Engineer: The target is the epsilon chain of ATP synthase, and the site is a face of strands and loops with a helix alongside. The binder is a nanobody.

Target: MEGGFMATEFILEAVTPERLVFEKPVEFVKLRTEGGDIGILAKHINYITPIGAGEMLVREKDNKEMTYYLEGGFLEVRQDKVVILGVNIVEATKAEAERMAREVAIERAKKQKIKEDQDILGSKKRIQNNLSRK

Starting binder: QVQLVESGGGLVQAGGSLRLSCAASGFTSDNYFMAWFRRAPGKEREFVAAIYMKKGSTFYTDSVKGRFTISRDHAKNTVSLQMNSLRPEDTAVYYCATFDVESSKMYWGQGTRVTVSA

The predicted pose of the binder on its target:
Amino acid sequence: MEGGFMATEFILEAVTPERLVFEKPVEFVKLRTEGGDIGILAKHINYITPIGAGEMLVREKDNKEMTYYLEGGFLEVRQDKVVILGVNIVEATKAEAERMAREVAIERAKKQKIKEDQDILGSKKRIQNNLSRK
Amino acid sequence: QVQLVESGGGLVQAGGSLRLSCAASGFTSDNYFMAWFRRAPGKEREFVAAIYMKKGSTFYTDSVKGRFTISRDHAKNTVSLQMNSLRPEDTAVYYCATFDVESSKMYWGQGTRVTVSA
């Protein structure tokens, strides 16, 4: 993301069930959604969206960047504040965040496969299969 | 599929109390949030309160802390928002929402109107 004329700061608050992870001025945050990564800047409309597991990149003034793993949650964008309510939020490198997201996906796939195998004798459904859940 | 029905809205005098309920169907796990949002006249929708169904942890926007309480019903299919010490600025349409953490899907109710008169 490139700021046109200047990067305006907004307050980013990140909260989990366990604690307030941080509340600080930032210029930009990038997050994973179902449709891909989105970037949030200060000049925005109000916006509420679910967030998937993956990298959260936070940029502060002077190009100071921090990367977090965000396990999932939702985002509220307001005029002066952005709030992330997440299940788990921890500092991580980009590579660590990708690994953690993959591990979560594998674990959820295992749980789904076990349930399907137990529901019907001889079930042929696979956790990774393309049979849609409706 | 997930469906949400809010109830409990109405007209109340400032200082009074009101209890909103949200009945949900289609729940399959506890790894999700149930939340209340509100939209005041001429304003954008804003977060009010949430409960993480897996742990029961609650979250509130600053302006309602100490006055509003979100809770789960014994049936686990209903979430309530107890609103005490109501003020005219609490006047809004209140929306129930769920957020499924694993699928990243969010579902919204139709909303219930709350009017707080001076």
């Amino acid at each position: 993301m490139e700021g046109g004329f200047m990067a305006t700061e907004f307050i980013l608050e990140a909260v989990t069930p366990e604690r307030l992870v941080f509340e600080k001025p930032v210029e930009f945050v990038k997050l994973r959604t179902e449709g891909g990564d989105i970037g949030i800047l200060a000049k925005h409309i109000n916006y509420i969206t679910p967030i998937g597991a993956g990298e959260m990149l936070v940029r502060e003034k002077d190009n100071k960047e921090m990367t977090y793993y965000l396990e999932g949650g939702f985002l509220e964008v307001r005029q002066d504040k952005v709030v992330i309510l997440g299940v788990n939020i921890v500092e991580a490198t980009k590579a660590e965040a990708e690994r953690m997201a993959r591990e979560v996906a594998i674990e959820r796939a295992k749980k789904q496969k076990i349930k399907e195998d137990q529901d019907i004798l001889g079930s042929k459904k696979r956790i990774q299969n393309n049979l849609s859940r409706k | 599929q997930v469906q949400l029905v809010e109830s409990g809205g109405g007209l109340v005098q400032a200082g009074g109390s009101l209890r909103l309920s949200c009945a949900a169907s289609g729940f399959t796990s506890d790894n999700y949030f149930m939340a209340w949002f509100r939209r005041a006249p001429g304003k954008e929708r804003e977060f009010v309160a949430a409960i993480y169904m897996k742990k029961g942890s609650t979250f509130y926007t600053d302006s309602v802390k100490g006055r509003f309480t979100i809770s789960r019903d014994h049936a686990k299919n209903t979430v309530s928002l107890q609103m005490n010490s109501l003020r005219p600025e609490d006047t809004a349409v209140y929306y129930c929402a769920t957020f499924d953490v694993e699928s990243s899907k969010m579902y919204w109710g139709q909303g219930t109107r709350v009017t707080v008169s001076a």

How do they meet?

Analyst: All structures and outcomes here are computed estimates that await experimental confirmation. Numbering is sequential along each chain, with no antibody scheme. Binder Phe33, Phe37, Phe47 and Phe99 gather around target Phe74, in a hydrophobic patch that includes Ile48, Pro50, Leu85 and Val87. The binder's CDR2 loop lies by target Pro17, and CDR3 reaches target Arg108.

Engineer: For the first round, estimate whether p.Phe59Arg with p.Ser104Thr improves, impairs or maintains binding.

Analyst: Likely improves. In CDR2, Arg59 keeps the phenylalanine's contacts with target Val15 and Pro17 but gives up Thr16 and Leu85. In CDR3, Thr104 settles against target Glu34, Pro50, Ile51 and Gly52, which serine only grazes, so its extra methyl may fill a gap. Target Glu18 trades a salt bridge with binder Lys55 for a hydrogen bond with binder Ser57. Both edits enter the incumbent, the best design so far, and share the credit.

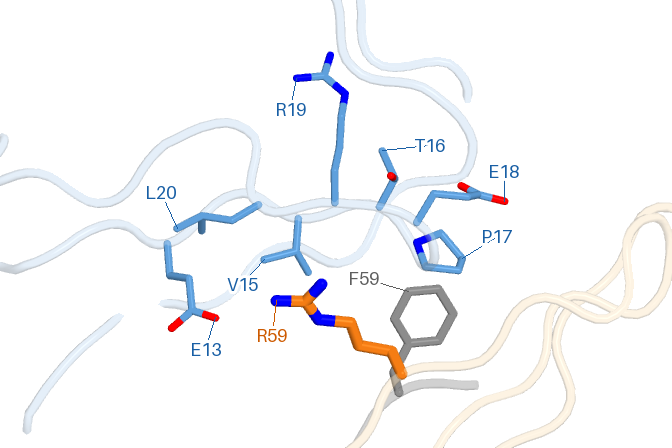
The p.Phe59Arg edit, with the old side chain gray, the new one orange, and target residues including Val15, Thr16 and Pro17 blue. Throughout, dashed lines are the polar contacts of just the one model drawn; the discussion ignores those that don't recur across predictions.

Engineer: I'm deciding whether to order p.Arg59Gln with p.Val101Lys. Does it bind better or worse than the incumbent?

Analyst: Far worse, by prediction, and no reliable bound arrangement emerges. In the incumbent, Arg59 rests on target Val15 and Pro17, while CDR3's Val101 touches target Val87 and makes a backbone hydrogen bond to Arg108. A long, charged lysine may suit that nonpolar contact poorly.

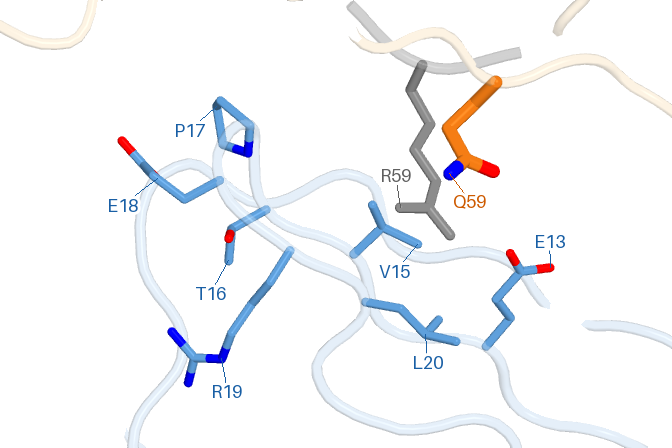
The p.Arg59Gln edit beside target Val15, Pro17 and Glu18.

Engineer: Does p.Phe99Trp with p.Met106Val undermine what the incumbent does well?

Analyst: Yes, it severely undermines predicted binding. In CDR3, Phe99 lies against target Pro50, Gly72 and Gly73. Tryptophan instead meets Gly73 and Phe74, hydrogen bonding to the Gly73 backbone. The shorter Val106 loses target Ile48, and binder Glu102 loses its salt bridge to target Lys111. The larger ring may disturb how the loop sits.

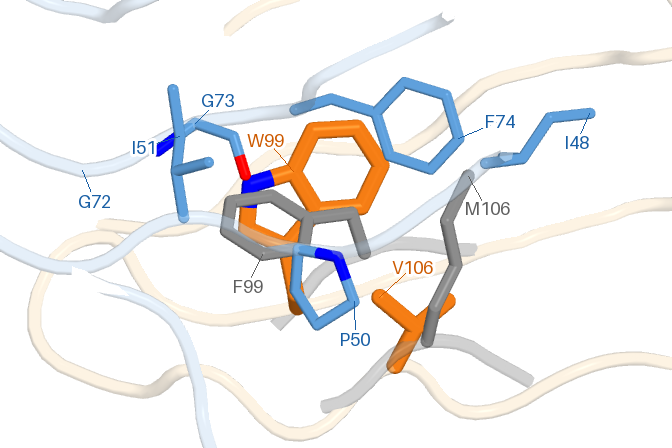
The p.Phe99Trp and p.Met106Val edits among target Ile48, Pro50, Gly73 and Phe74.

Engineer: Indicate whether p.Phe33Leu with p.Val101Lys raises, lowers or preserves binding.

Analyst: Lowers it sharply in the prediction, leaving no credible complex. CDR1's Phe33 normally spans target Pro17, Leu85 and Val87, which leucine may be too small to cover. Lysine again replaces the valine beside target Val87, so either edit could be responsible.

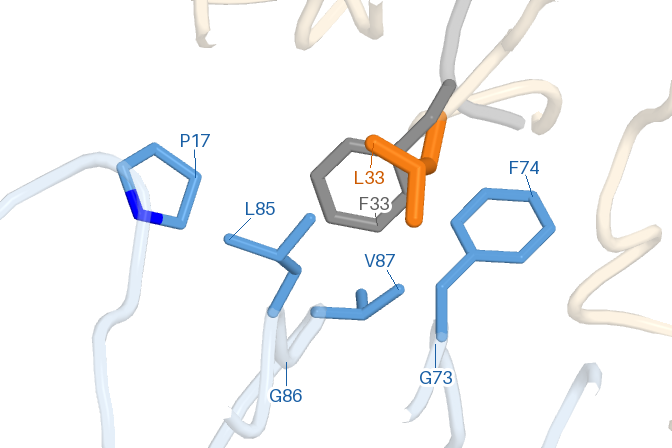
The p.Phe33Leu edit near target Pro17, Leu85 and Val87.

Engineer: Does p.Phe33Tyr with p.Asp100Glu weaken or strengthen the grip?

Analyst: Weakens it greatly, as modelled. Tyr33 keeps the ring's contacts and adds hydrogen bonds to the backbone of target Gly86 and Val87. Neither acid at binder position 100 holds a lasting contact, and binder Thr104 loses target Ile51 and Gly52. Burying a hydroxyl may cost more than its bonds repay.

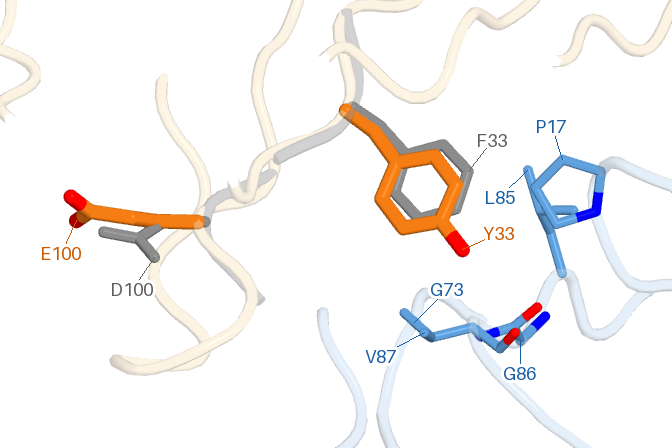
The p.Phe33Tyr and p.Asp100Glu edits with target Leu85, Gly86 and Val87.

Engineer: With p.Glu102Asp and p.Met106Val, is binding tightened or loosened?

Analyst: Tightened, by the look of the prediction. In CDR3, Asp102 keeps the packing and backbone hydrogen bond with target Arg108 but drops the Lys111 salt bridge. Val106 retains target Pro50 and releases Ile48 and Phe74. Elsewhere, binder Thr28, Phe33 and Ala50 gain target Lys115, Gly73 and Phe74, respectively. Shorter side chains may let the surrounding surface sit closer. Both edits join the incumbent.

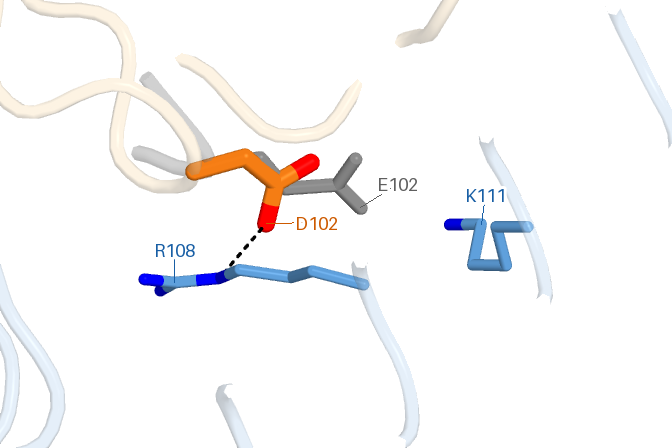
The p.Glu102Asp edit beside target Arg108 and Lys111.

Engineer: Estimate whether p.Lys55Tyr with p.Phe99Leu improves, impairs or maintains binding.

Analyst: Likely impairs it badly, with no dependable pose predicted. CDR2's Lys55 only brushes target Glu18, whereas Phe99 now covers target Ile48, Pro50 and Phe74. Losing that central ring is a plausible cause, though this round cannot separate the edits.

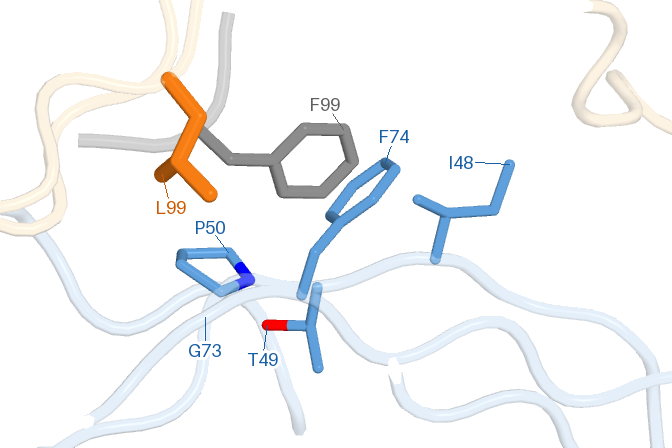
The p.Phe99Leu edit among target Ile48, Pro50 and Phe74.

Engineer: Would a variant with p.Thr28Tyr and p.Phe99Thr bind better or worse?

Analyst: Worse; computed binding drops steeply. CDR1's position 28 touches target Lys115 with either side chain. Thr99, however, reaches only target Gly73, giving up Ile48, Pro50 and Phe74. Binder Phe47 and Ala50 also lose target Phe74, suggesting that a small polar residue cannot hold this hydrophobic cluster together.

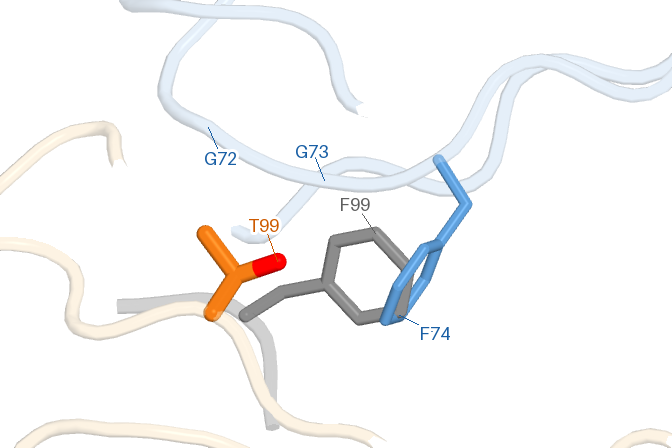
The p.Phe99Thr edit near target Gly72, Gly73 and Phe74, with the old binder laid onto the new pose.

Engineer: Does p.Arg59Asn with p.Phe99Leu undermine the incumbent?

Analyst: Yes, predicted binding suffers heavily, and the binder cannot be placed with confidence. Asparagine may be too short to replace arginine against target Val15 and Pro17, while leucine lacks the flat face that Phe99 offers target Pro50 and Phe74.

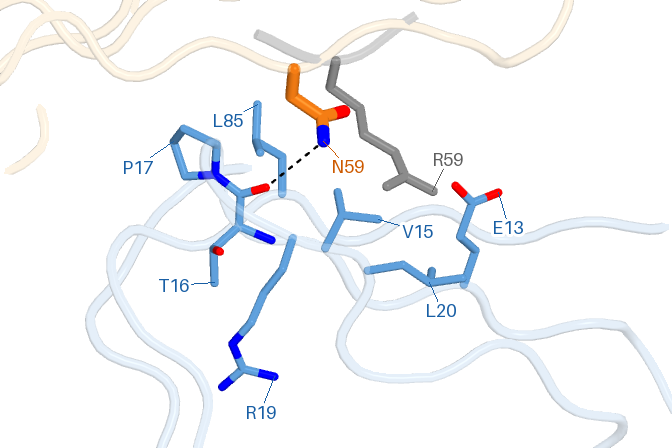
The p.Arg59Asn edit beside target Val15, Thr16 and Pro17.

Engineer: Indicate whether p.Ser57Ile with p.Phe99Leu raises, lowers or preserves binding.

Analyst: Lowers it greatly, as computed, again without a trustworthy pose. Isoleucine removes the hydroxyl from CDR2's Ser57, the hydrogen-bond partner of target Glu18. Leu99 now fares poorly with several different companions, which suggests that hydrophobicity alone is insufficient there.

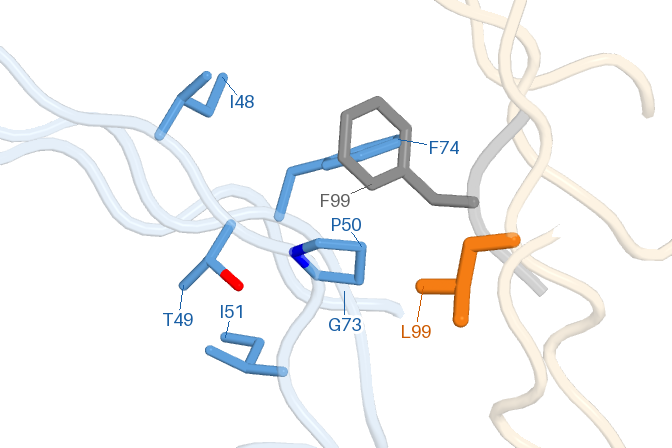
The p.Phe99Leu edit with target Ile48, Pro50, Ile51 and Phe74.

Engineer: Does p.Phe99Asn with p.Thr104Pro weaken or strengthen the grip?

Analyst: Weakens it severely in the prediction, and no convincing complex forms. Asparagine brings a polar amide to a hydrophobic patch. Proline restricts the backbone where Thr104 nestles against target Thr33, Glu34 and Pro50 through Gly52. Either could unseat CDR3.

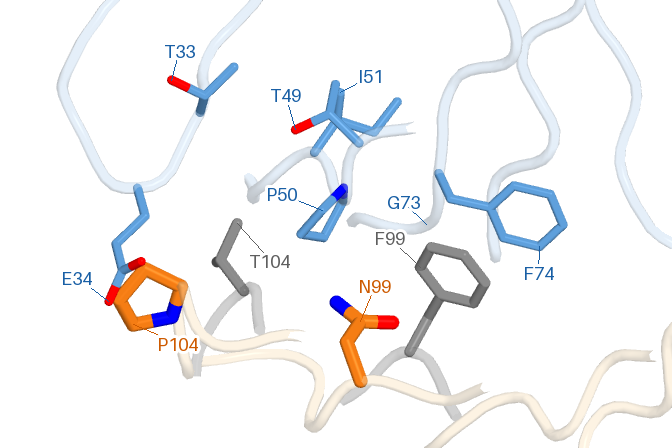
The p.Thr104Pro and p.Phe99Asn edits near target Glu34, Pro50 and Phe74, with the variant laid onto the earlier design's pose.

Engineer: With p.Lys55Tyr and p.Asp102Glu, is binding tightened or loosened?

Analyst: Much loosened, as modelled. Tyr55 finds no stable partner, where lysine skims target Glu18. Glu102 keeps the backbone hydrogen bond to target Arg108 but no longer packs against it. Binder Thr28, Ser57 and Thr104 also lose packing with target Lys115, Glu18 and Thr33, respectively. The shorter acid may fit better, though Tyr55 could share the blame.

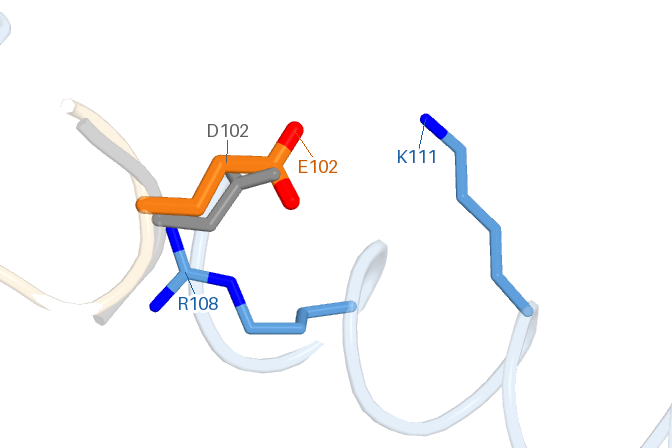
The p.Asp102Glu edit beside target Arg108 and Lys111.

Engineer: Estimate whether p.Phe33Tyr with p.Thr58Lys improves, impairs or maintains binding.

Analyst: Likely impairs it greatly; the prediction settles on no clear pose. CDR2's Thr58 hardly meets target Pro17, but Phe33 is surrounded by target Pro17, Gly73, Phe74, Leu85 and Val87. As in the earlier Tyr33 round, a hydroxyl may be unwelcome there.

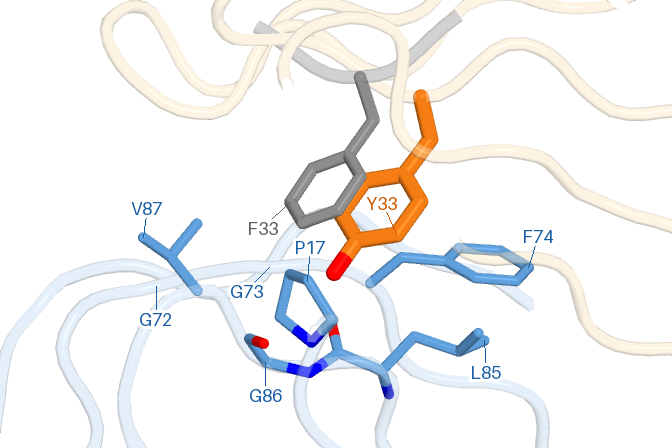
The p.Phe33Tyr edit among target Pro17, Phe74, Leu85 and Val87.

Engineer: I'm weighing an order for p.Tyr52Phe with p.Val101Thr. Better or worse?

Analyst: Far worse in predicted binding, with the placement unresolved. Binder Tyr52 and Val101 both lean on target Val87, and Val101 also meets target Gly72. One edit removes a hydroxyl and the other swaps a methyl for one. The contacts do not explain so large a drop.

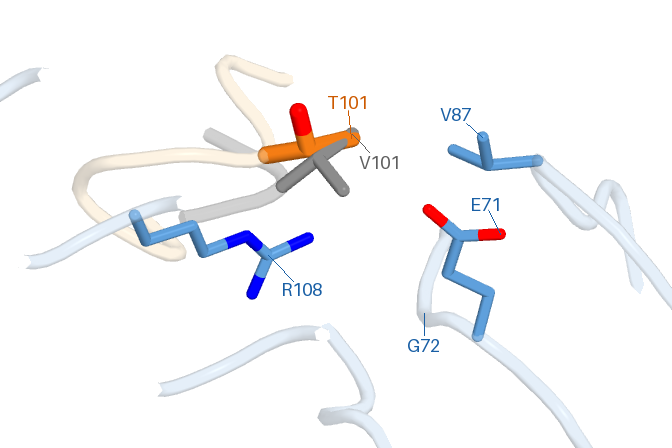
The p.Val101Thr edit near target Gly72, Val87 and Arg108.

Engineer: Does p.Thr58Met with p.Thr104Tyr undermine the incumbent?

Analyst: Yes, by a wide predicted margin. Met58 gains a backbone-to-backbone hydrogen bond with target Pro17. Tyr104 keeps target Gly52 and reaches Arg108, but abandons Thr33, Glu34, Pro50 and Ile51, so the ring seems too bulky for threonine's niche. Binder Phe47 also loses its backbone hydrogen bond to target Glu76.

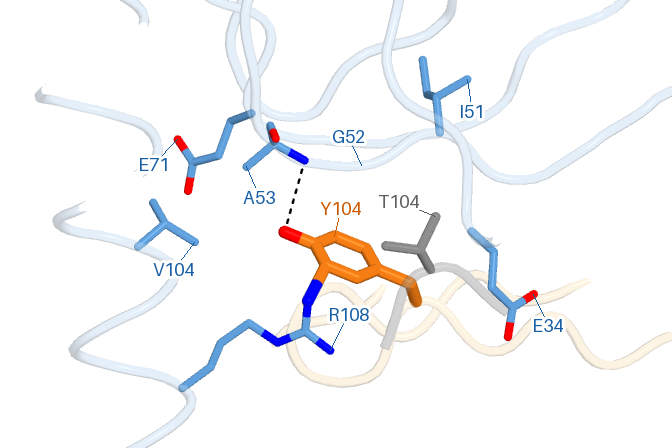
The p.Thr104Tyr edit with target Glu34, Ile51, Gly52 and Arg108.

Engineer: Indicate whether p.Val101Pro with p.Thr104Gly raises, lowers or preserves binding.

Analyst: Lowers it sharply, as computed, and the binder shifts. Pro101 keeps target Val87 and makes a backbone hydrogen bond to Arg108, but loses Gly72. Gly104, lacking a side chain, vacates threonine's niche and merely grazes target Arg108. Binder Phe47 and Ala50 come off target Phe74, perhaps because the altered loop changes the whole fit.

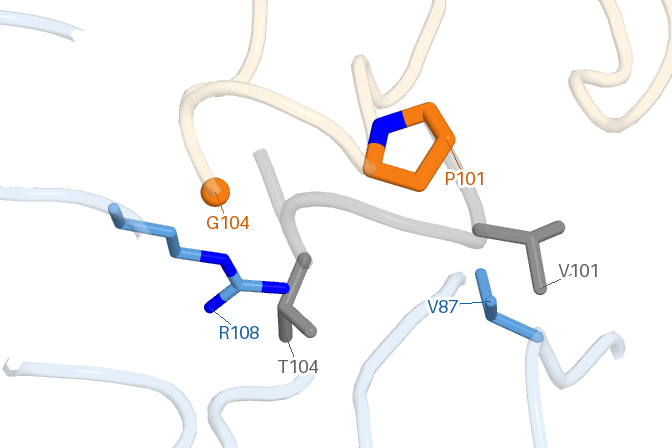
The p.Thr104Gly and p.Val101Pro edits near target Val87 and Arg108, with the old binder laid onto the new pose.

Engineer: Does p.Arg59Phe with p.Thr104Gly weaken or strengthen the grip?

Analyst: Weakens it greatly, by prediction. Phe59 recovers target Thr16 and Leu85, and binder Lys55 regains its salt bridge to target Glu18. Yet Gly104 retains only a faint touch on target Pro50. The restored CDR2 contacts apparently cannot make up for the missing threonine.

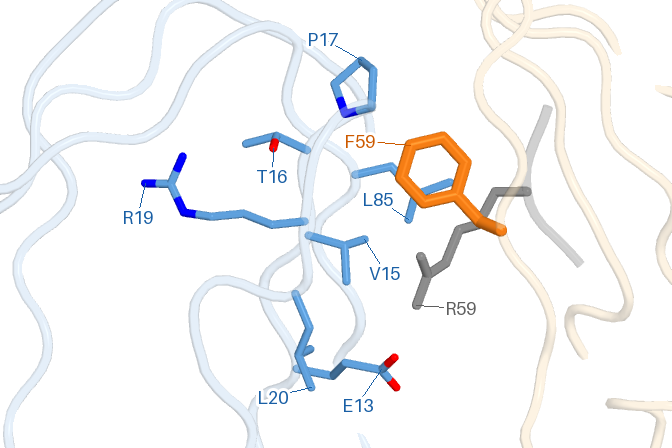
The p.Arg59Phe edit beside target Val15, Thr16, Pro17 and Leu85.

Engineer: Which design comes out best overall?

Analyst: The incumbent carrying p.Phe59Arg, p.Glu102Asp, p.Ser104Thr and p.Met106Val. It is predicted to bind far better than the start, with a confidently modelled interface.

Final binder: QVQLVESGGGLVQAGGSLRLSCAASGFTSDNYFMAWFRRAPGKEREFVAAIYMKKGSTRYTDSVKGRFTISRDHAKNTVSLQMNSLRPEDTAVYYCATFDVDSTKVYWGQGTRVTVSA

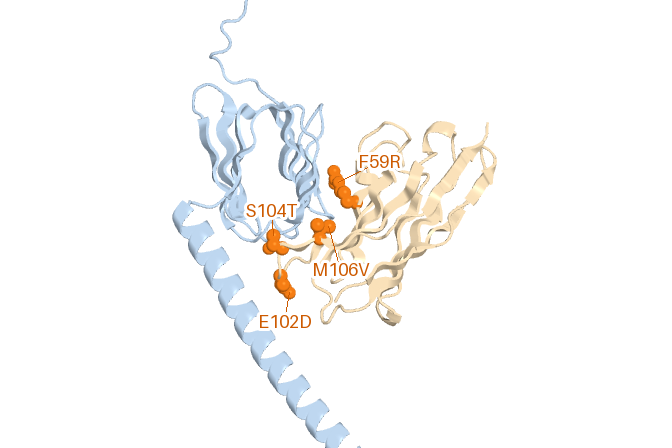
The whole final complex, with the target pale blue, the binder pale orange, and side chains that differ from the start as orange spheres.

Engineer: What does this target want from a binder?

Analyst: The predictions favor phenylalanine at binder positions 33 and 99, covering the hydrophobic patch around target Phe74, with support from framework Phe37, Phe47 and Trp108. The nearby CDR3 positions do best with compact side chains: Val101 against target Val87, Asp102 against target Arg108, Thr104 between target Glu34 and Pro50, and Val106 on that same proline. At the rim, the favored design has Arg59 on target Val15 and Pro17, Ser57 hydrogen bonded to target Glu18, and Lys105 in a salt bridge with target Glu34.

The predictions disfavor smaller, larger or more polar replacements for the central phenylalanines. They also disfavor lysine, threonine or proline at binder position 101, and glycine, proline or tyrosine at 104. Because the edits come in pairs, each preference is an inference. Overall, they favor keeping the hydrophobic center and Thr104 closely fitted over gaining an extra hydrogen bond or salt bridge.